The target is a polymerase nucleotidyl transferase domain-containing protein from an Anaerolineae bacterium.

Target sequence: MARLTLLELIAEVQAFLRRLGATEAILFGSRARGEELLNSDVDLVIISPNFAGRTFPERLRLLQEQWTLPLFLEGLPYTPEEIEELRHSRGIVARALEEGIHIHCGCVYGEQIVRALRPEELP

Starting minibinder sequence: MIEEIIEAARTNSKQEFVQAFIEIVESAPDISKKEERLIEQLYIAYHEDRNPDDVEDYYYSLQ

Co-folded model of the target and the binder:
Amino acid sequence: MARLTLLELIAEVQAFLRRLGATEAILFGSRARGEELLNSDVDLVIISPNFAGRTFPERLRLLQEQWTLPLFLEGLPYTPEEIEELRHSRGIVARALEEGIHIHCGCVYGEQIVRALRPEELP
Amino acid sequence: MIEEIIEAARTNSKQEFVQAFIEIVESAPDISKKEERLIEQLYIAYHEDRNPDDVEDYYYSLQ
């Protein structure tokens, strides 16, 4: 399996978000921390208003349909409204929001990579 | 339904678990609001490497 750099992964996630019609993803876990093995899973929180009215399994099927990388996606699909509730809870999603790399469909956000700017203002 | 998800979490790889989870939940009729929250928590607990039995115990404490 060819090695995938973080920047290559982020670009693929952006393309994935565009196919879904999603606005943002947060990359977390080993790949966000630079601790990944060659075949490590991709851990994402995926945020889309298009998940509204869909059950959790329906959302998971949408992720499976649009994910194209030969790596396993550990996806957590939520609406923006659900994320605002989970942000204030304890758990993996709240930690991902605080520690992860925020990827907008046209740009990247994260403490270690990009300042939180509008997409047209990023390099 | 809940017991099936827990058994799937014990016996499957992560890829197999996601598919089993979808199939189990889609086969269940008329899922209550409490059950929706519990199945979501079981899915999340699995990906956090938490013991799914702890989530099940939480669910039964709400009865």
């Amino acid at each position: 399996m060819a090695r995938l750099t973080l920047l290559e992964l982020i670009a693929e996630v952006q393309a994935f978000l565009r196919r879904l019609g999603a606005t943002e993803a947060i990359l977390f876990g080993s790949r966000a921390r630079g601790e990944e093995l060659l075949n490590s899973d991709v851990d994402l929180v995926i945020i889309s208003p298009n998940f509204a009215g869909r059950t959790f399994p329906e959302r998971l099927r949408l992720l499976q349909e649009q994910w194209t990388l030969p790596l396993f996606l550990e996806g957590l699909p939520y609406t923006p409204e659900e994320i605002e509730e989970l942000r204030h809870s304890r758990g993996i999603v709240a930690r991902a929001l605080e520690e992860g790399i925020h990827i907008h469909c046209g740009c990247v956000y994260g403490e270690q990579i990009v300042r939180a700017l509008r997409p047209e203002e990023l390099p | 339904m809940i017991e099936e998800i827990i058994e799937a979490a014990r016996t499957n790889s992560k890829q197999e678990f996601v598919q089993a989870f979808i199939e189990i939940v889609e086969s269940a009729p008329d899922i209550s609001k409490k059950e929706e929250r519990l199945i979501e928590q079981l899915y999340i607990a699995y990906h956090e490497d938490r013991n799914p039995d702890d989530v099940e115990d939480y669910y039964y404490s709400l009865q």

All structures and binding effects described here are inferred by computation, and none has been measured.

Variant 1 introduces Glu40Tyr into helix 3 of the starting binder, which serves as the initial reference. Glu40 packs against target Phe56 and Tyr78 and hydrogen-bonds to the latter. Predicted affinity is essentially unchanged, and the reference stays. The tyrosine lies against the same two rings but bonds to target Arg59 instead, so one polar contact may simply be traded for another.

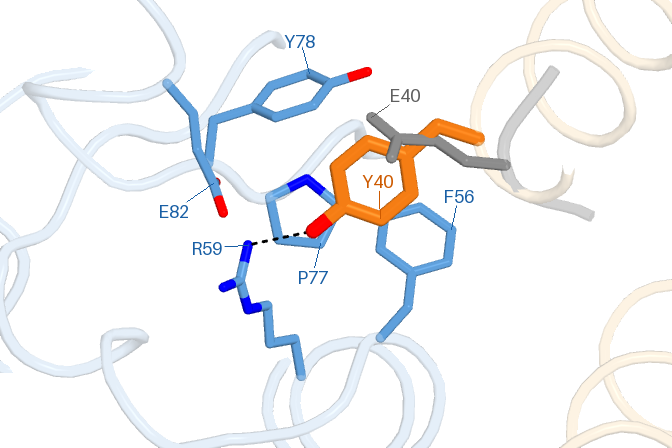
Glu40Tyr beside target Phe56, Arg59 and Tyr78, with the old side chain in gray, the new one in orange and target residues in blue. These views use one predicted model apiece and draw its polar contacts as dashes; the text goes by what most predictions agree on, which may be fewer bonds.

Variant 2 carries Tyr43Phe, also in helix 3, where the tyrosine rests on target Phe56, Leu60 and Leu76. The substitution is expected neither to help nor to hurt and is not retained. Phenylalanine keeps all these contacts, suggesting that the ring matters more than the hydroxyl on this hydrophobic patch.

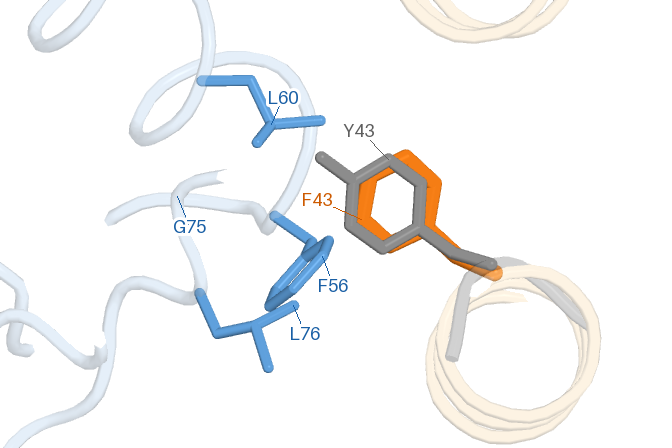
Tyr43Phe with target Phe56, Leu60, Gly75 and Leu76.

In variant 3, Ile22Gln replaces a helix 2 residue that packs against target Pro57, Leu60 and Arg61. Predicted affinity falls, and Ile22 is kept. The variant cannot be placed on the target with confidence, so its contacts are uncertain. A polar amide is probably a poor cover for the nonpolar surface of this target helix.

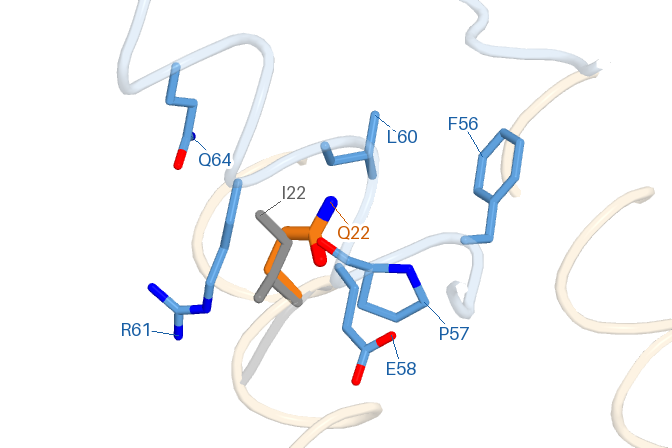
Ile22Gln, overlaid on the reference pose, near target Pro57, Leu60 and Arg61.

Variant 4 makes the substitution Glu40His at the glutamate that contacts target Phe56 and Tyr78. Predicted affinity is higher, and this variant becomes the reference. Histidine packs on both rings and preserves the hydrogen bond to Tyr78, while binder Ile44 gains contact with target Leu76. Histidine may suit the site because it offers both a ring and that hydrogen bond, whereas glutamate and tyrosine each supply only one.

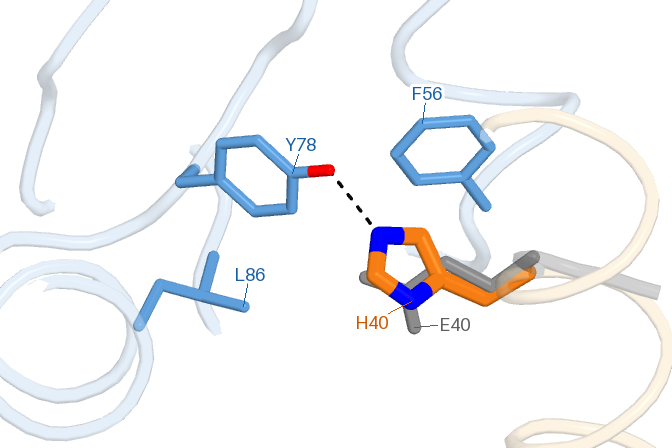
Glu40His with target Phe56, Tyr78 and Leu86.

Variant 5 tests Val18His in helix 2, where the valine packs against Phe72 in a target loop. It is far inferior to the reference by the score and is set aside. No reliable binding arrangement emerges. The larger, more polar imidazole plausibly cannot fit where a compact hydrophobic group meets the phenyl ring.

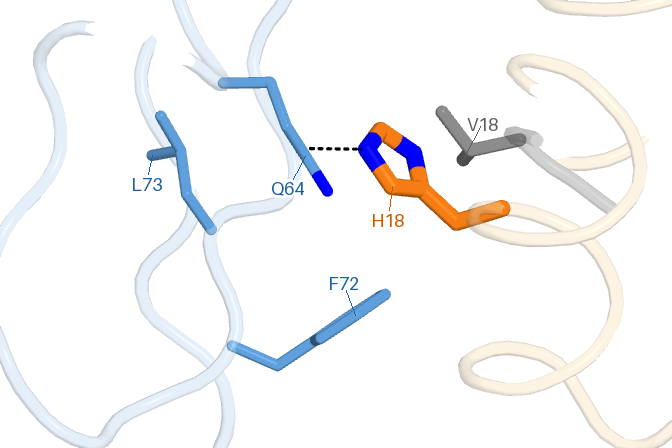
Val18His near target Gln64, Phe72 and Leu73.

Variant 6 changes the same neighbor of target Phe72 through Val18Ala. This is expected to hurt binding, so valine stays. Alanine still reaches Phe72, but presumably covers less of it. Contacts also shift elsewhere: binder Glu36 meets target Thr55, and binder Ile39 replaces Ile22 against target Pro57. Taken with the histidine result, this suggests that position 18 needs a nonpolar side chain of intermediate size.

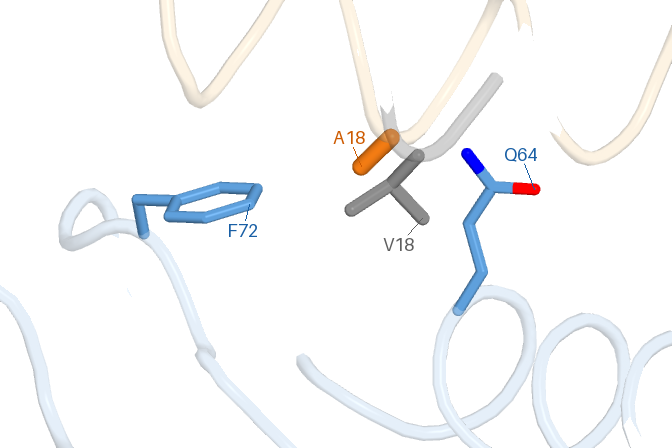
Val18Ala with target Gln64 and Phe72.

Variant 7 combines Gln19Asn and Glu26Leu in helix 2. In the reference, Gln19 hydrogen-bonds to target Gln64, and Glu26 forms a salt bridge with target Arg61. Predicted affinity holds about level, and neither substitution is carried forward. Asn19 maintains the hydrogen bond, while Leu26 packs against target Pro57 and Glu58. The new packing may offset the lost salt bridge, although the two substitutions cannot be judged separately.

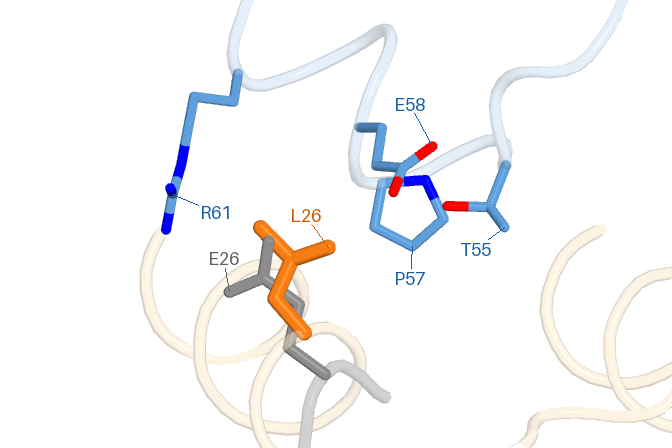
Glu26Leu with target Pro57, Glu58 and Arg61.

In variant 8, Glu48Arg reverses the charge of a helix 3 residue that packs on target Ile92 and hydrogen-bonds to its backbone. The variant is comparable to the reference by the score, and Glu48 remains. Arg48 makes no lasting contact with the target, but Arg50, in the following binder loop, forms a salt bridge with target Glu74. That gain may compensate for the loss at Ile92.

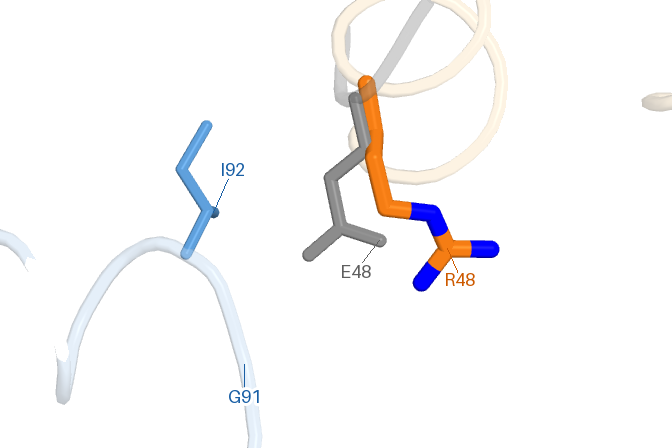
Glu48Arg beside target Gly91 and Ile92.

Variant 9 pairs Ile31Leu with His47Arg. Ile31 lies in a binder loop without stable target contact, and His47, in helix 3, only grazes target Glu74 and Ile92. Predicted affinity rises, and both substitutions enter the reference. Leu31 likewise has no stable contact, but Arg47 forms salt bridges with target Asp43 and Glu74 and packs against Glu74, Leu76 and Ile92. Elsewhere, binder Ile39 gains target Pro57, while binder Phe21 and Ile44 lose target Phe56 and Leu76, respectively. A long cationic side chain reaching the acidic strand residues is the likeliest explanation, though this variant does not isolate it.

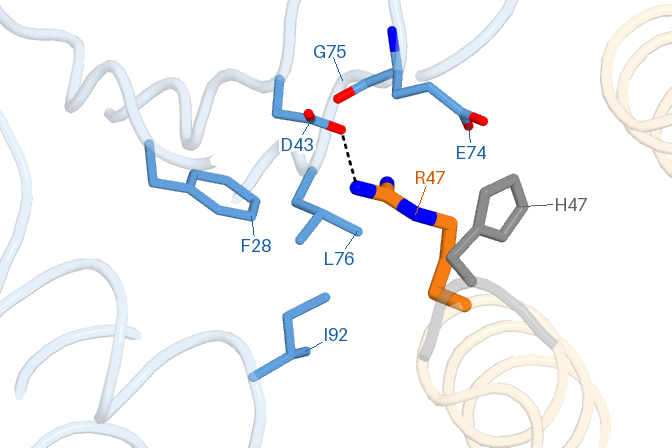
His47Arg with target Asp43, Glu74, Leu76 and Ile92.

Variant 10, Val25Gly, removes a helix 2 side chain that rests on target Pro57. The substitution is expected to help and is adopted. Glycine scarcely reaches the proline, but binder Lys14 now packs on target Phe72 and Glu74, and binder Phe21 regains target Phe56. Glycine usually destabilizes helices, yet here the reduced bulk may let the rest of helix 2 settle closer to the target.

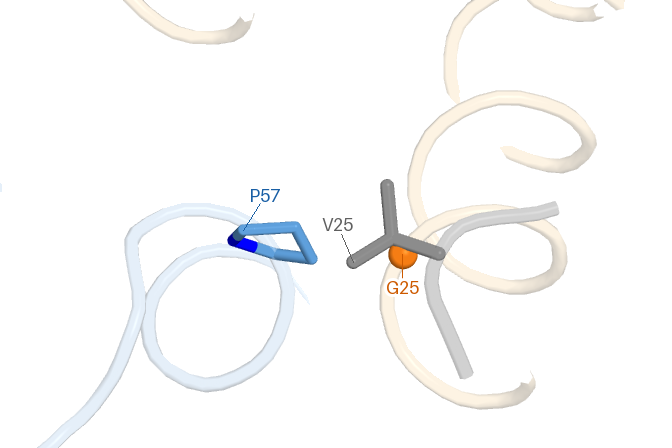
Val25Gly beside target Pro57.

Variant 11 introduces Gln15Arg in helix 2, at a glutamine that lies against target Phe72. There is no appreciable change in predicted affinity, and the reference stands. Arginine keeps the Phe72 contact and adds a salt bridge to target Asp41. Such a pair may contribute little if it stays exposed to water.

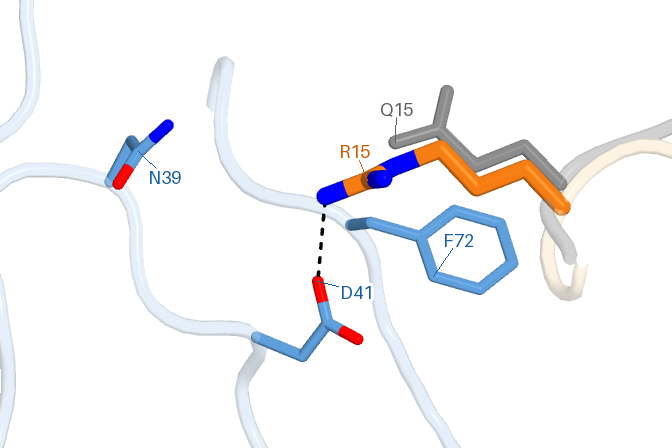
Gln15Arg with target Asn39, Asp41 and Phe72.

Variant 12 contains Glu36Asp and Tyr58Ala. Glu36, in helix 3, packs on target Thr55, whereas Tyr58, in helix 4, has no persistent contact with the target. The pair is superior by the score and defines the new reference. Asp36 stays against Thr55 and adds a hydrogen bond to the backbone of target Phe56, while Ala58 makes no stable contact. Salt bridges also appear between binder Glu48 and target Arg95 and between binder Arg50 and target Glu74. The shorter acid may be better placed to meet the backbone, but an indirect effect of Ala58 cannot be excluded.

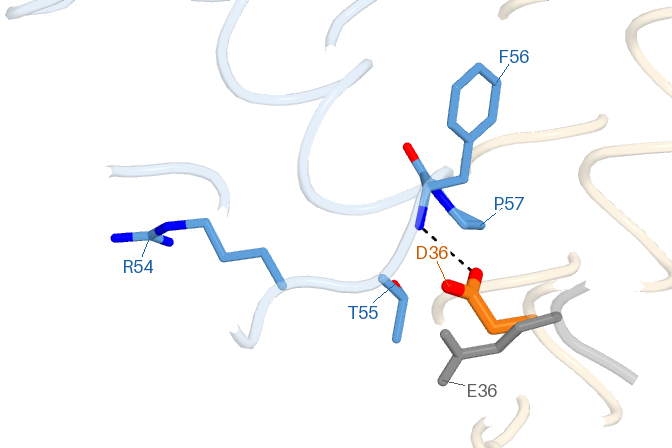
Glu36Asp with target Thr55, Phe56 and Pro57.

Variant 13 carries Arg47Gln. The reference arginine pairs with target Asp43 and Glu74, hydrogen-bonds to the Glu74 backbone and packs against Glu74, Leu76 and Ile92. Predicted affinity is lower, so Arg47 is kept. Glutamine makes only marginal contact with Glu74. Like the earlier histidine, it lacks arginine's reach and dependable positive charge, which supports the inference that this acidic site favors both.

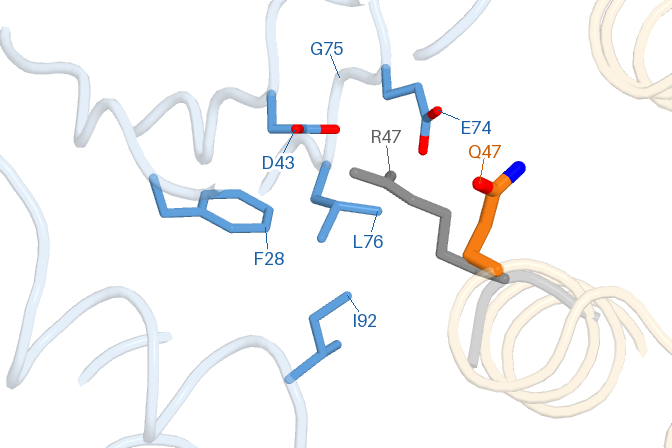
Arg47Gln with target Asp43, Glu74, Leu76 and Ile92.

In variant 14, Ile22Glu alters the isoleucine that now packs against target Leu60, Arg61 and Gln64. Predicted affinity falls sharply, and the substitution is discarded. As with glutamine at this position, the placement of the binder becomes uncertain. Burying a carboxylate against Leu60 would probably cost more than any pairing with nearby Arg61 could repay.

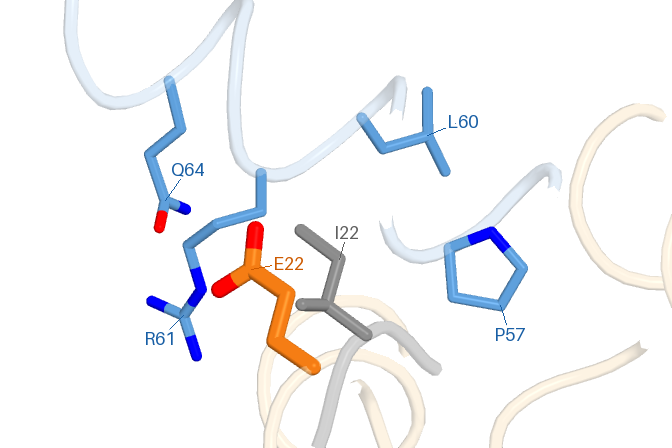
Ile22Glu, overlaid on the reference pose, near target Leu60, Arg61 and Gln64.

Variant 15 applies Gln15Arg to the reference that now includes Asp36 and Ala58, with Gln15 still against target Phe72. Predicted affinity is higher, and Arg15 is carried forward. The arginine packs on Phe72 without the Asp41 salt bridge seen in variant 11, and binder Tyr43 gains a hydrogen bond to the backbone of target Gly75. The local contacts do not explain the differing outcomes, and the benefit appears to depend on the rest of the binder.

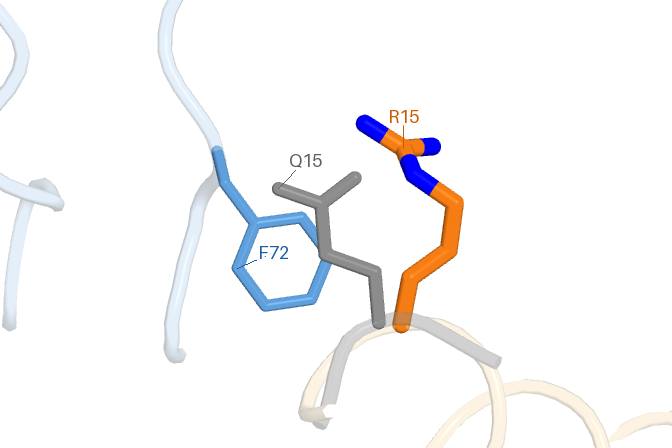
Gln15Arg beside target Phe72.

Variant 16 revisits Val18Ala in the current reference, where the valine continues to pack on target Phe72. The substitution is expected to hurt severely, and Val18 stays. Alanine again touches Phe72, but the salt bridges from binder Glu48 to target Arg95 and from binder Arg50 to target Glu74 disappear. These losses on another part of the binder suggest that valine helps set the position of the whole interface.

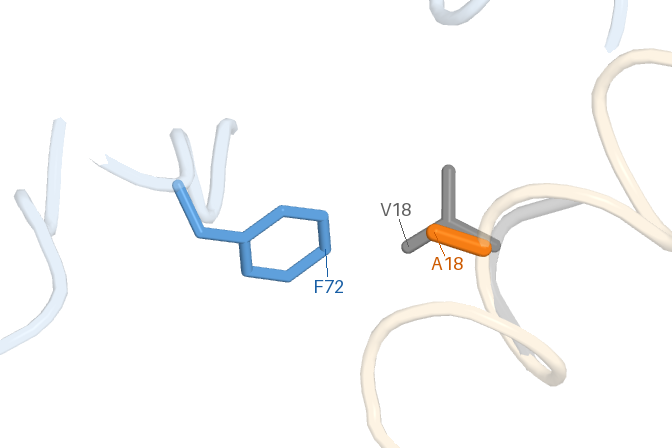
Val18Ala beside target Phe72.

Variant 17 makes Phe21Leu in helix 2, where the aromatic ring packs against target Leu60. It is inferior by the score and is not adopted. Leucine maintains that contact, but binder Glu48 loses its packing on target Gly91 and Ile92 and its hydrogen bond to the Ile92 backbone. The smaller side chain may support the interface less well, allowing helix 3 to shift.

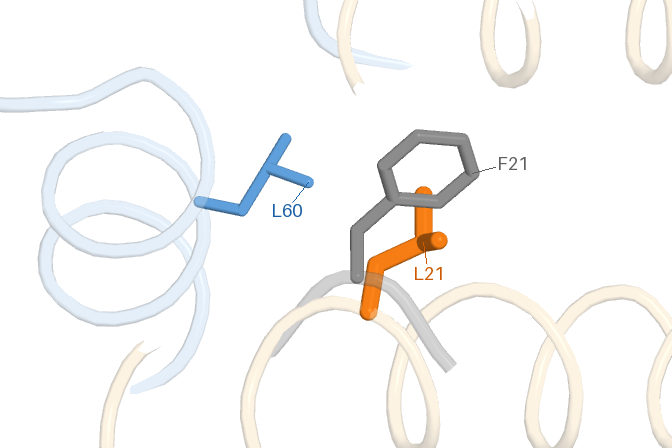
Phe21Leu beside target Leu60.

The best design overall is variant 15, which carries Gln15Arg, Val25Gly, Ile31Leu, Glu36Asp, Glu40His, His47Arg and Tyr58Ala. Its predicted affinity is far higher than that of the starting binder, and its interface is modelled with confidence.

Final sequence: MIEEIIEAARTNSKREFVQAFIEIGESAPDLSKKEDRLIHQLYIAYREDRNPDDVEDAYYSLQ

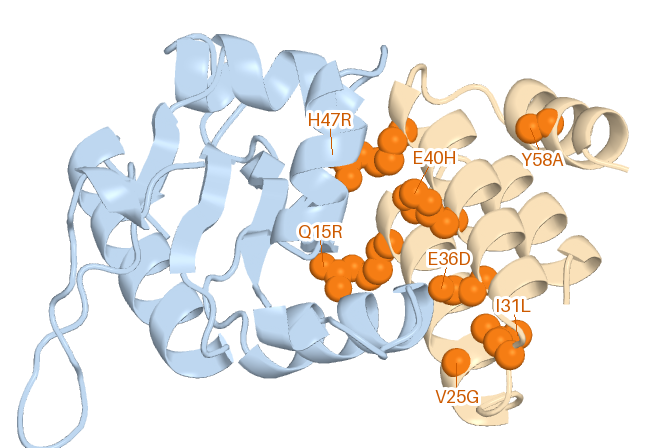
The final complex, with the target in pale blue, the binder in pale orange and side chains that differ from the start as orange spheres.

Against this target, the predictions favor a well-fitted hydrophobic center supplied by binder helices 2 and 3. Position 18 calls for a compact nonpolar side chain such as valine against target Phe72, and position 22 for a hydrophobic one such as isoleucine against target Leu60, Arg61 and Gln64. Aromatic rings suit position 21, on target Leu60, and position 43, on target Phe56, Leu60 and Leu76, where tyrosine and phenylalanine perform alike when compared.

Around this center, the predictions favor histidine at binder position 40, bonded to target Tyr78, and arginine at 47, reaching target Asp43 and Glu74. Binder Lys14 and Arg50 also meet the target's acidic residues, and Glu48 pairs with target Arg95. Glycine is preferred to valine at position 25, opposite target Pro57. Arginine at 15 is favored only in the later background, and aspartate at 36 is supported only together with Ala58.

The changes predicted to weaken binding, and so to be avoided, are polar or charged residues at binder position 22, alanine or histidine at 18, leucine in place of the ring at 21, and a shorter, neutral side chain at 47.